The target is a sequence from the bacterial bifunctional purine biosynthesis protein PurH: MTGVLGGLLVQNQDVIEENPADWQVVTKRQPSEQERVALEFAWKSVKYVKSNGIIITNDRQVLGVGPGQTNRVASVKIAIEQAKDRLDGAALASDAFFPFADNIEEIAAAGIKAIIQPGGSVRDEESIEAADKYGLTMIFTGVRHFRH

The starting design is a 93-residue minibinder: HHGRRYTITALILDAADPRGSVIRVEVTFRSDEVDAALAAVRRAAEEEGKKLENPNFILKVEDADDPDRPPRLAPANSVDEALEALDVRAYVQ

Predicted complex (target, then binder):
């Protein structure tokens, strides 16, 4: 499939398959099936935005997109504003870790209850505690526990 | 100013297959080519979306010659809705 207008490209993006078995639910609450679908869709979507970005989805739609070229708090606010009042059942993906728990609290205050991020902040315990406090479910995709 | 380049990127995703492939449509154009660029992106993204059960679109416009200028991004359930929210004509002025 091709177009000719000084550089039209149509590409099937190779999916780098992550094994979801390597993901870690770090909160006490596990994701529901609807949330799991939303989390996976959000995570796939955020990878292809090309910057440290923010994606909000539910299990059927992309609801909001925040550019990762600005600070992450601003990107979260942009994505939430785009999603407006459609946040029931929504999941938020960030392709970089949240450095502070107040990011988690802002997400919870918007009504988002499912988060997926790489993890790896020195303050991860604070973020997990905030997520648990608000009854959220959160997945770390890039954190591995040593087992020997 | 008339030689400034812009890129529209469309990501086409199927919410019914959250692990499936992502289609990327991309056009680079100069400001006096905006109508042709919009038509090309619309046609290609719509054609790719028709192949999917539950198509979703994320469109971005960015200044290819100024990486410090923030891009605009817009998610939508249709290409036309995303293009309206993106407002490419205002961005390239």
């Amino acid at each position: 499939m091709t177009g000719v207008l000084g550089g039209l490209l149509v590409q099937n993006q190779d999916v780098i398959e992550e094994n979801p078995a390597d993901w870690q639910v770090v909160t006490k609450r596990q994701p529901s099936e609807q949330e799991r679908v939303a989390l996976e869709f959000a995570w796939k979507s955020v990878k292809y935005v090309k910057s440290n970005g923010i994606i909000i989805t539910n299990d059927r739609q992309v609801l909001g997109v925040g550019p990762g070229q600005t600070n992450r708090v601003a990107s979260v606010k942009i994505a939430i504003e785009q999603a407006k009042d459609r946040l029931d059942g929504a999941a938020l993906a960030s392709d970089a870790f949240f450095p502070f728990a107040d990011n988690i609290e802002e997400i919870a205050a918007a009504g988002i209850k499912a988060i997926i991020q790489p993890g790896g902040s020195v303050r991860d315990e604070e973020s997990i505690e905030a997520a648990d406090k608000y009854g959220l479910t959160m997945i770390f995709t890039g954190v591995r526990h040593f087992r020997h | 100013h008339h030689g400034r380049r812009y890129t529209i990127t469309a990501l086409i995703l199927d919410a019914a297959d959250p692990r499936g492939s992502v289609i990327r449509v991309e056009v680079t154009f100069r400001s006096d080519e905006v109508d042709a660029a919009l038509a090309a992106v619309r046609r290609a993204a719509e054609e790719e979306g028709k192949k999917l059960e539950n198509p979703n679109f994320i469109l971005k416009v960015e200044d290819a010659d100024d990486p410090d200028r923030p891009p605009r991004l817009a998610p939508a359930n249709s290409v036309d809705e995303a293009l309206e929210a993106l407002d490419v004509r205002a961005y390239v002025q």

The site has three main parts. The binder's second strand pairs with a target strand through backbone hydrogen bonds to target Leu9, Gln11 and Gln13. Its first strand and the following loop cover a target helix bearing Phe41, Lys44, Ser45 and Tyr48. Its third and fourth strands lie along the target stretch from Arg60 to Gln69.

All structures here, and all verdicts on whether binding rises, falls or holds, are computed rather than measured. Every mutation is made in the binder, on the running best, which begins as the starting design and changes only when a trial improves on it.

Problem 1. In the first strand, Leu11 rests against target Tyr48, and Leu13 against target Phe41 and Ser45. Would Leu11Ile/Leu13Lys be preferred over the running best for engaging the target?

Solution. No, the starting design is predicted to bind far better. Ile11 keeps its contact, while Lys13 trades target Ser45 for Lys44, and binder Asp17 and Gly20 lose their backbone hydrogen bonds to that lysine. A positive charge beside it may unsettle the loop, though Ile11 could also contribute.

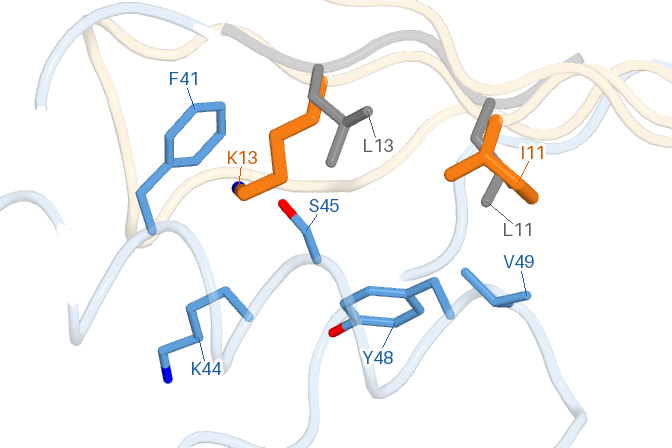
Leu11Ile/Leu13Lys, with old side chains in gray, new ones in orange, and target residues including Phe41, Lys44 and Tyr48 in blue. Throughout, dashed lines are the polar contacts of just the one model drawn; only those that persist from model to model count as bonds in the text.

Problem 2. Val27 in the second strand touches target Leu5. Leu73 in the fourth touches target Val65 and Pro67, and its backbone hydrogen-bonds to target Gln82. What does Val27Leu/Leu73Ala do to binding?

Solution. It strengthens predicted binding, and both mutations are carried forward. Leu27 now meets target Gly7 and Leu8, Ala73 keeps the old contacts, and binder Pro71 gains target Pro67. The smaller alanine may let the strand settle more comfortably, but the two effects cannot be separated.

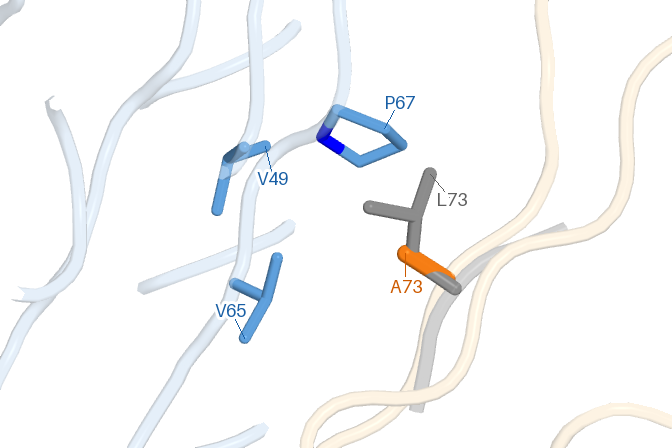
Leu73Ala beside target Val49, Val65 and Pro67.

Problem 3. Leu13 lies on target Phe41 and Ser45, and the backbone of loop residue Gly20 bonds to target Lys44. Will the target be bound less tightly after Leu13Arg/Gly20Tyr?

Solution. Yes, much less tightly in the prediction. Arg13 adds a hydrogen bond to target Ser45, and Tyr20 leans on target Phe41 and Lys44, but both loop bonds to that lysine vanish. The larger side chains probably disturb the loop's fit.

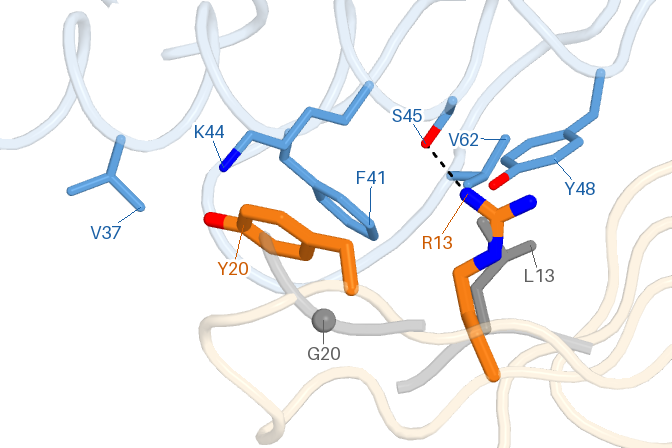
Leu13Arg/Gly20Tyr with target Phe41, Lys44 and Ser45.

Problem 4. Loop residue Ser21 only grazes the target. Arg24 in the second strand pairs with target Gln11, touches target Gln13 and sits near the like-charged target Lys50. Would Ser21Arg/Arg24Thr be preferred over the running best?

Solution. No; neither is predicted to bind better, so the running best stays. Arg21 remains peripheral, and Thr24 keeps the pairing while adding a hydrogen bond to target Gln13. Strand pairing uses the backbone, which may explain the tolerance.

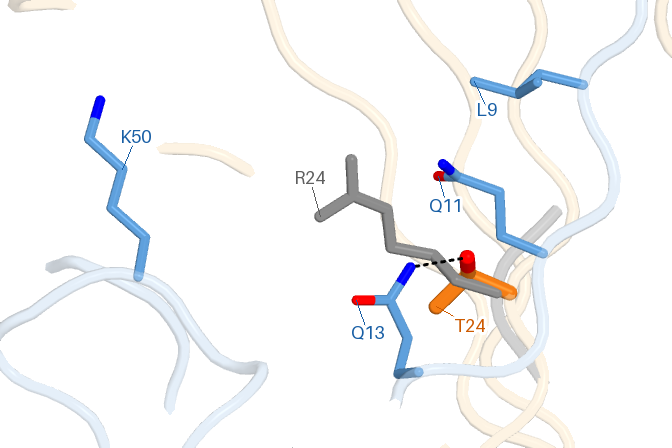
Arg24Thr near target Gln11, Gln13 and Lys50.

Problem 5. Glu48 in the first helix touches target Val10. Asn56 in the third strand nestles against target Phe41, Gln61 and Val62, bonding to the valine's backbone. What does Glu48Gln/Asn56Asp do to binding?

Solution. It weakens modelled binding. Gln48 keeps its contact, but Asp56 loses target Phe41, and binder Asn54 loses its bond to the backbone of target Arg60. A charge at position 56 plausibly fits poorly among nonpolar side chains and backbone carbonyls.

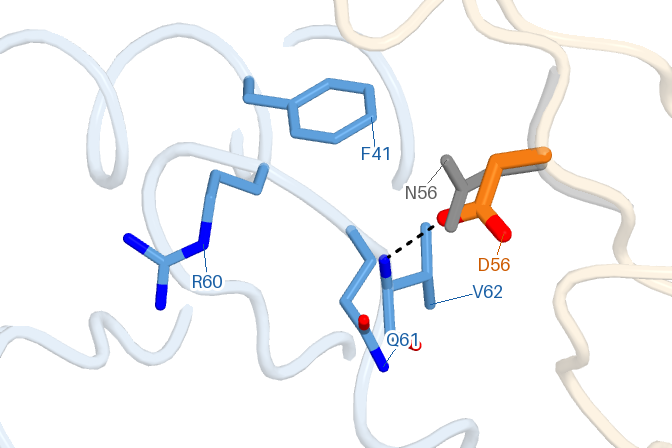
Asn56Asp among target Phe41, Arg60, Gln61 and Val62.

Problem 6. Val25 in the second strand lies against target Val10, and Asn56 meets target Phe41, Gln61 and Val62. Will the target be bound less tightly after Val25Met/Asn56Leu?

Solution. Yes, the predicted loss is large. The complex cannot be placed reliably, so there are no new contacts to interpret. Leucine cannot make asparagine's side-chain hydrogen bonds, and methionine may crowd the paired strands, but both explanations are conjecture.

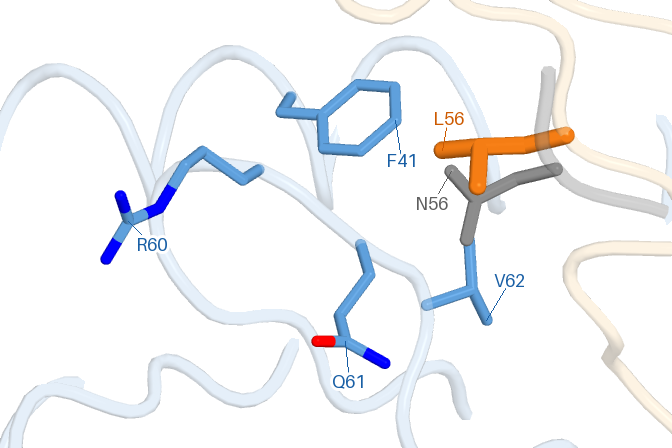
Asn56Leu with target Phe41, Gln61 and Val62.

Problem 7. Val22 in the second strand pairs with target Gln13 and also touches target Lys44 and Tyr48. Ala73 sits on target Val65 and Pro67. Would Val22Phe/Ala73His engage the target better than the running best?

Solution. No, the running best is expected to bind better. Phe22 loses target Lys44, as does binder Asp17, and His73 loses the backbone bond to target Gln82. Either ring may be too bulky for its place.

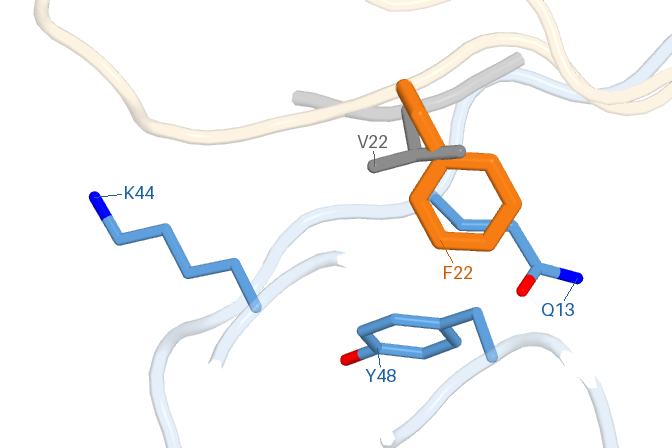
Val22Phe beside target Gln13, Lys44 and Tyr48.

Problem 8. Val22 sits among target Gln13, Lys44 and Tyr48, while Ile58 in the third strand spans target Val62 and Val65. What does Val22Trp/Ile58Thr do to binding?

Solution. It greatly weakens predicted binding. Trp22 exchanges target Tyr48 for Ser45, which binder Leu13 no longer reaches, and Thr58 loses target Val62. The indole probably displaces its neighbors, while threonine offers the valines less nonpolar surface.

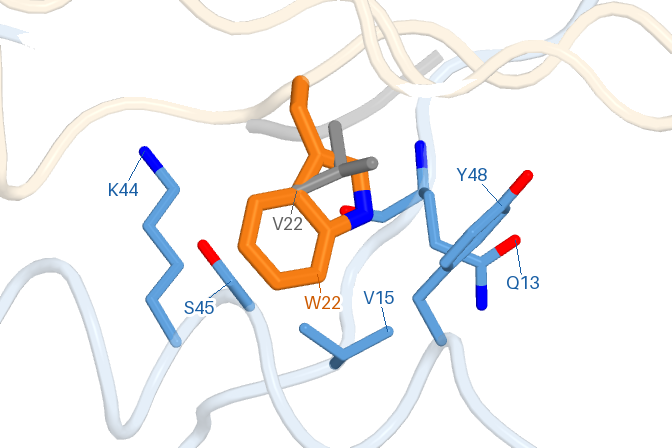
Val22Trp with target Gln13, Lys44, Ser45 and Tyr48.

Problem 9. Glu48 touches target Val10, and Lys60 in the third strand just brushes target Lys50. Will the target be bound less tightly after Glu48Gln/Lys60Gln?

Solution. No, it is predicted to be bound more tightly, and both mutations join the running best. Gln48 keeps its contact, and Gln60 lightly touches target Lys50 and Pro67. Binder Glu62 now forms a salt bridge with that lysine, and binder Arg24 is no longer close to it. Relief of positive-charge crowding is a likely reason, though neither mutation is tested alone.

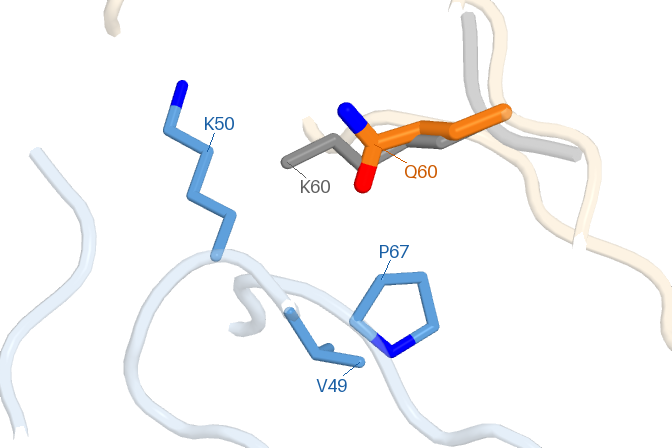
Lys60Gln near target Val49, Lys50 and Pro67.

Problem 10. Arg24 pairs with target Gln11 and lies against target Gln13. Ala74 in the fourth strand scarcely reaches target Gln82. Would Arg24Glu/Ala74Gly be preferred over the running best?

Solution. No, the running best binds better in the model. Glu24 gains a hydrogen bond to target Gln13 and a salt bridge with target Arg147, but binder Asn77 loses its bond to target Gln61. Glycine may loosen the fourth strand enough to outweigh the gains.

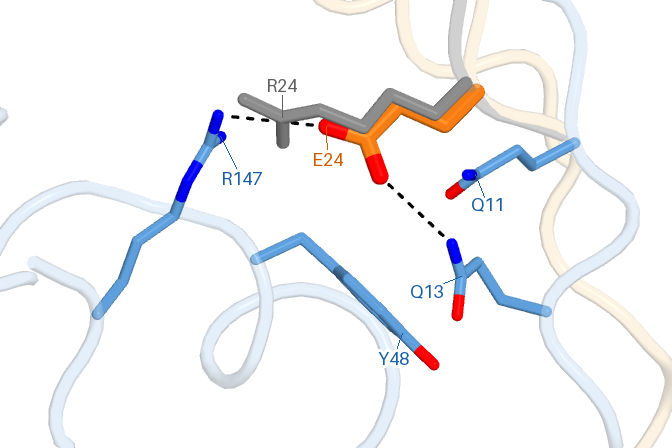
Arg24Glu with target Gln11, Gln13 and Arg147.

Problem 11. Leu11 rests on target Tyr48, and Ala74 makes only slight contact with target Gln82. What does Leu11Tyr/Ala74Gly do to binding?

Solution. It weakens computed binding. Tyr11 still meets target Tyr48, but binder Pro18 loses target Phe41 and binder Val22 loses target Lys44. The ring may shift the binder along the helix; the glycine, shared with the previous trial, is also a suspect.

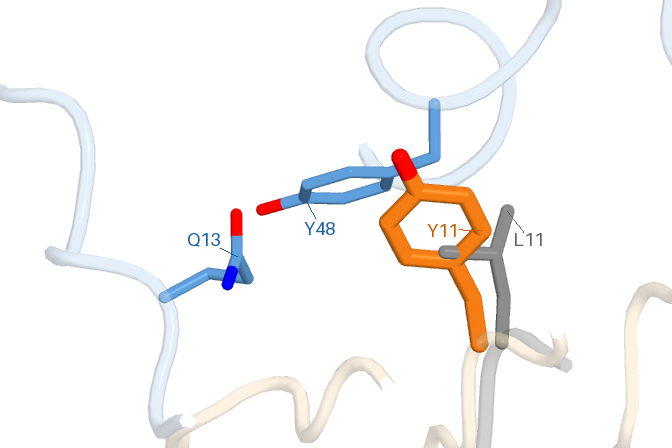
Leu11Tyr beside target Gln13 and Tyr48.

Problem 12. Loop residue Arg19 touches target Pro20 and Glu40. Pro75 in the fourth strand fits against target Val62, Gly64 and Val65. Will the target be bound less tightly after Arg19Ile/Pro75Tyr?

Solution. Yes, far less tightly, by prediction. Ile19 loses target Pro20. Tyr75 adds hydrogen bonds to target Leu63 and Arg86, but binder Asn56, Ala73 and Asn77 lose theirs to target Arg60, Gln82 and Gln61, respectively. The ring seems to gain contacts at its neighbors' expense.

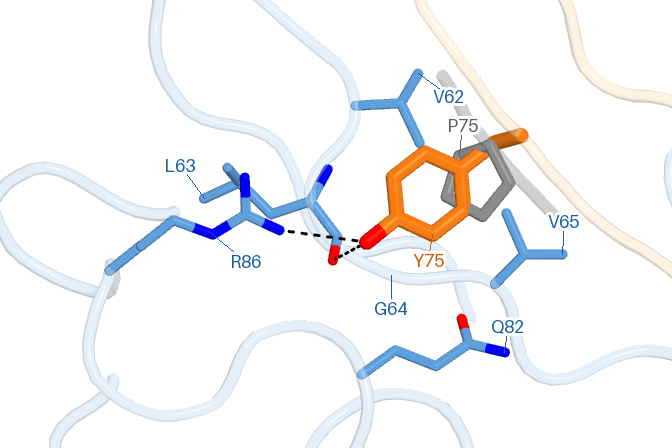
Pro75Tyr with target Val62, Leu63, Gln82 and Arg86.

Problem 13. Leu11 contacts target Tyr48, and Ala73 contacts target Val65, Pro67 and Gln82. Would Leu11Pro/Ala73Leu be preferred over the running best?

Solution. No, the running best is predicted to bind much better. Pro11 touches target Tyr48 and Val49, while Leu73 reaches target Asn52 but loses the bond to target Gln82. Proline lacks a backbone amide hydrogen and may distort the first strand, and leucine restores the bulk removed earlier.

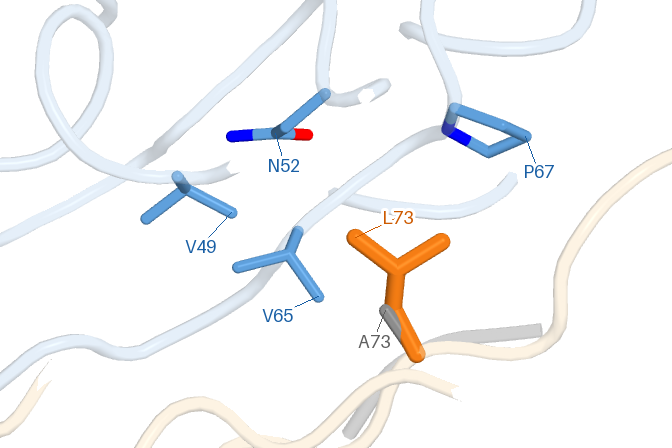
Ala73Leu near target Asn52, Val65 and Pro67.

Problem 14. Leu13 covers target Phe41 and Ser45, and Val22 touches target Gln13, Lys44 and Tyr48. What does Leu13Ile/Val22Gln do to binding?

Solution. It weakens expected binding. Ile13 loses target Ser45, Gln22 keeps its strand pairing but packs only against target Tyr48, and binder Pro18 loses target Phe41. This surface appears sensitive to side-chain shape as well as polarity.

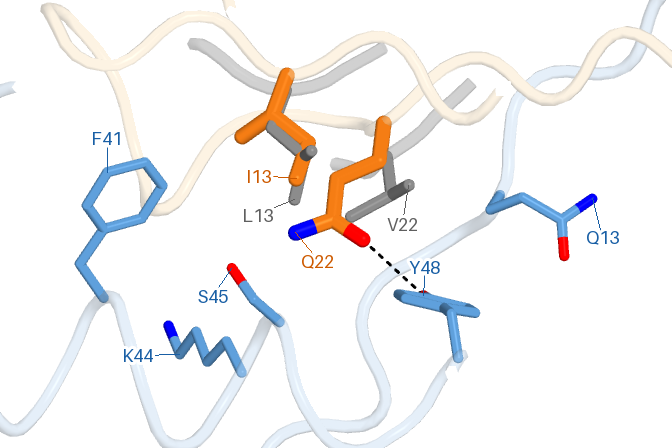
Leu13Ile/Val22Gln with target Gln13, Phe41, Ser45 and Tyr48.

Problem 15. Leu11 lies against target Tyr48, and Ala73 against target Val65 and Pro67. Will the target be bound less tightly after Leu11Glu/Ala73Ile?

Solution. Yes, less tightly in the model. Glu11 leaves the tyrosine for target Val49 and the backbone of target Lys50. Ile73 trades target Pro67 for Ser51, and binder Pro71 loses target Pro67 and Gly68. Lost nonpolar packing in both regions is a plausible cause.

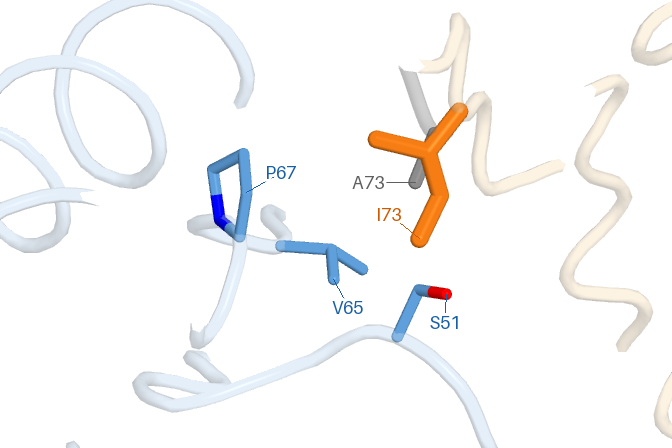
Ala73Ile beside target Ser51, Val65 and Pro67.

Problem 16. Leu13 meets target Phe41 and Ser45, and Pro75 meets target Val62, Gly64 and Val65. Would Leu13Arg/Pro75His engage the target better than the running best?

Solution. No, predicted binding favors the running best. Arg13 hydrogen-bonds to target Phe41 and Ser45, and His75 to the backbone of target Val62 and Leu63. However, binder Asp17 and Asn56 lose their bonds to target Lys44 and Arg60, respectively. The new polar contacts apparently fail to repay the disruption.

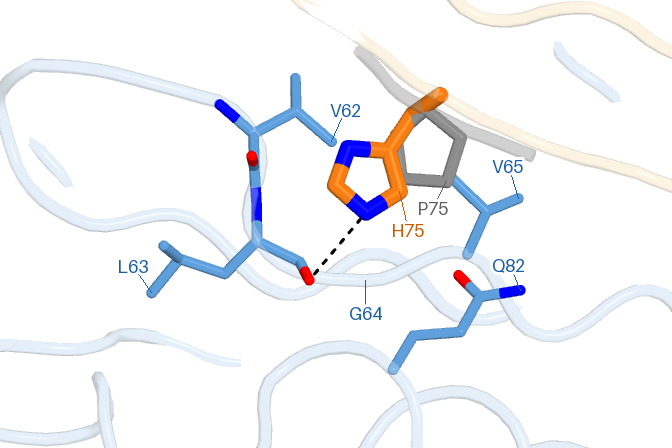
Pro75His with target Val62, Leu63, Gly64 and Val65.

Problem 17. Ser21 skims target Asn12 and Lys44, while Ala73 touches target Val65 and Pro67 and bonds to target Gln82. What does Ser21Arg/Ala73Val do to binding?

Solution. It weakens predicted binding. Arg21 finds no lasting partner, and Val73 keeps alanine's contacts, while binder Asp17, Pro18 and Val22 lose contacts with the target helix. Ser21Arg is tolerated in the fourth trial, which casts suspicion on valine's bulk, but the local contacts do not explain the result.

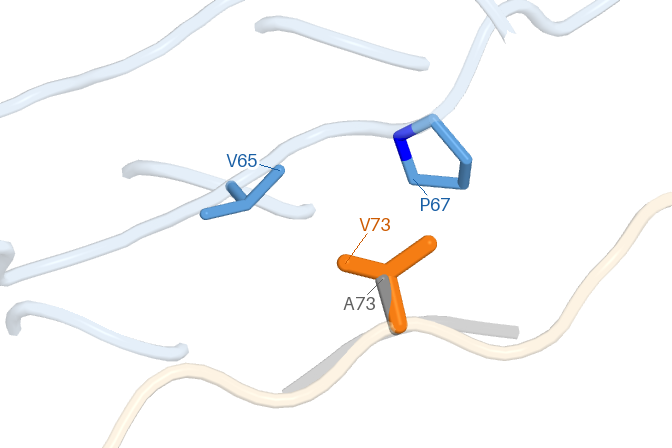
Ala73Val beside target Val65 and Pro67.

Problem 18. In the first helix, Ala36 grazes target Val4, and Ala44 grazes target Leu8 and Val10. Will the target be bound less tightly after Ala36Gly/Ala44Lys?

Solution. No, about equally tightly in the prediction, and the running best stands. Gly36 remains marginal. Lys44 lies along target Met1, Leu8 and Val10, while binder Gln48 loses that valine, so gain and loss may cancel.

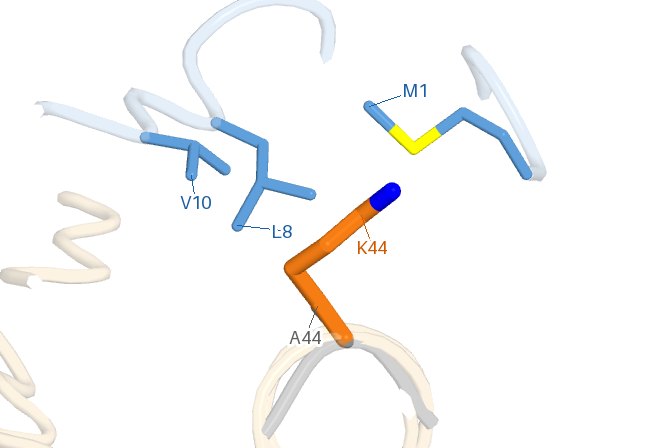
Ala44Lys with target Met1, Leu8 and Val10.

The best design overall carries Val27Leu/Glu48Gln/Lys60Gln/Leu73Ala. It is predicted to bind better than the starting design, with a confidently modelled interface.

Its sequence is: HHGRRYTITALILDAADPRGSVIRVELTFRSDEVDAALAAVRRAAEEQGKKLENPNFILQVEDADDPDRPPRAAPANSVDEALEALDVRAYVQ

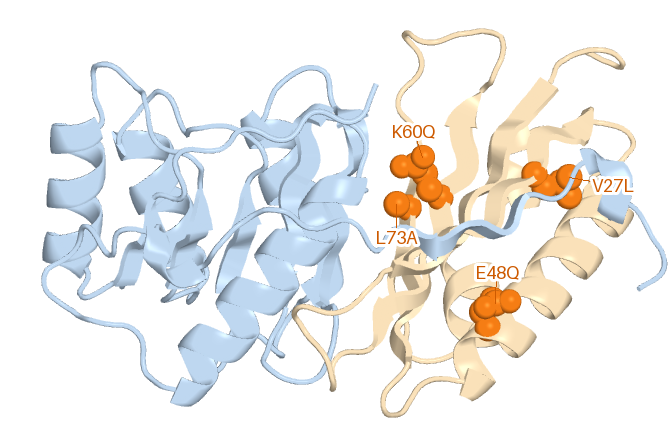
The final complex, with the target in pale blue, the binder in pale orange, and side chains that differ from the start as orange spheres.

Because the mutations come in pairs, the preferences of single positions remain inferences. The predictions favor a binder whose positions 22, 24 and 26 pair with the target strand, with nonpolar Val25 and Leu27 alongside. Against the target helix, they favor aliphatic Leu11, Leu13 and Val22, and a loop whose Asp17 and Gly20 backbones reach target Lys44. Along target Arg60 to Gly68, they favor a neutral amide at binder position 56, nonpolar Ile58, small Ala73 and compact Pro75. Near target Lys50, they favor a neutral residue at binder position 60, with Glu62 supplying the opposite charge.

The predictions disfavor charge at binder positions 11, 13 and 56, rings at 22, aromatic side chains at 75, extra bulk at 73, and backbone changes such as proline at 11 or glycine at 74. Overall, they favor preserving the existing packing and backbone hydrogen bonds over adding side-chain contacts that displace them.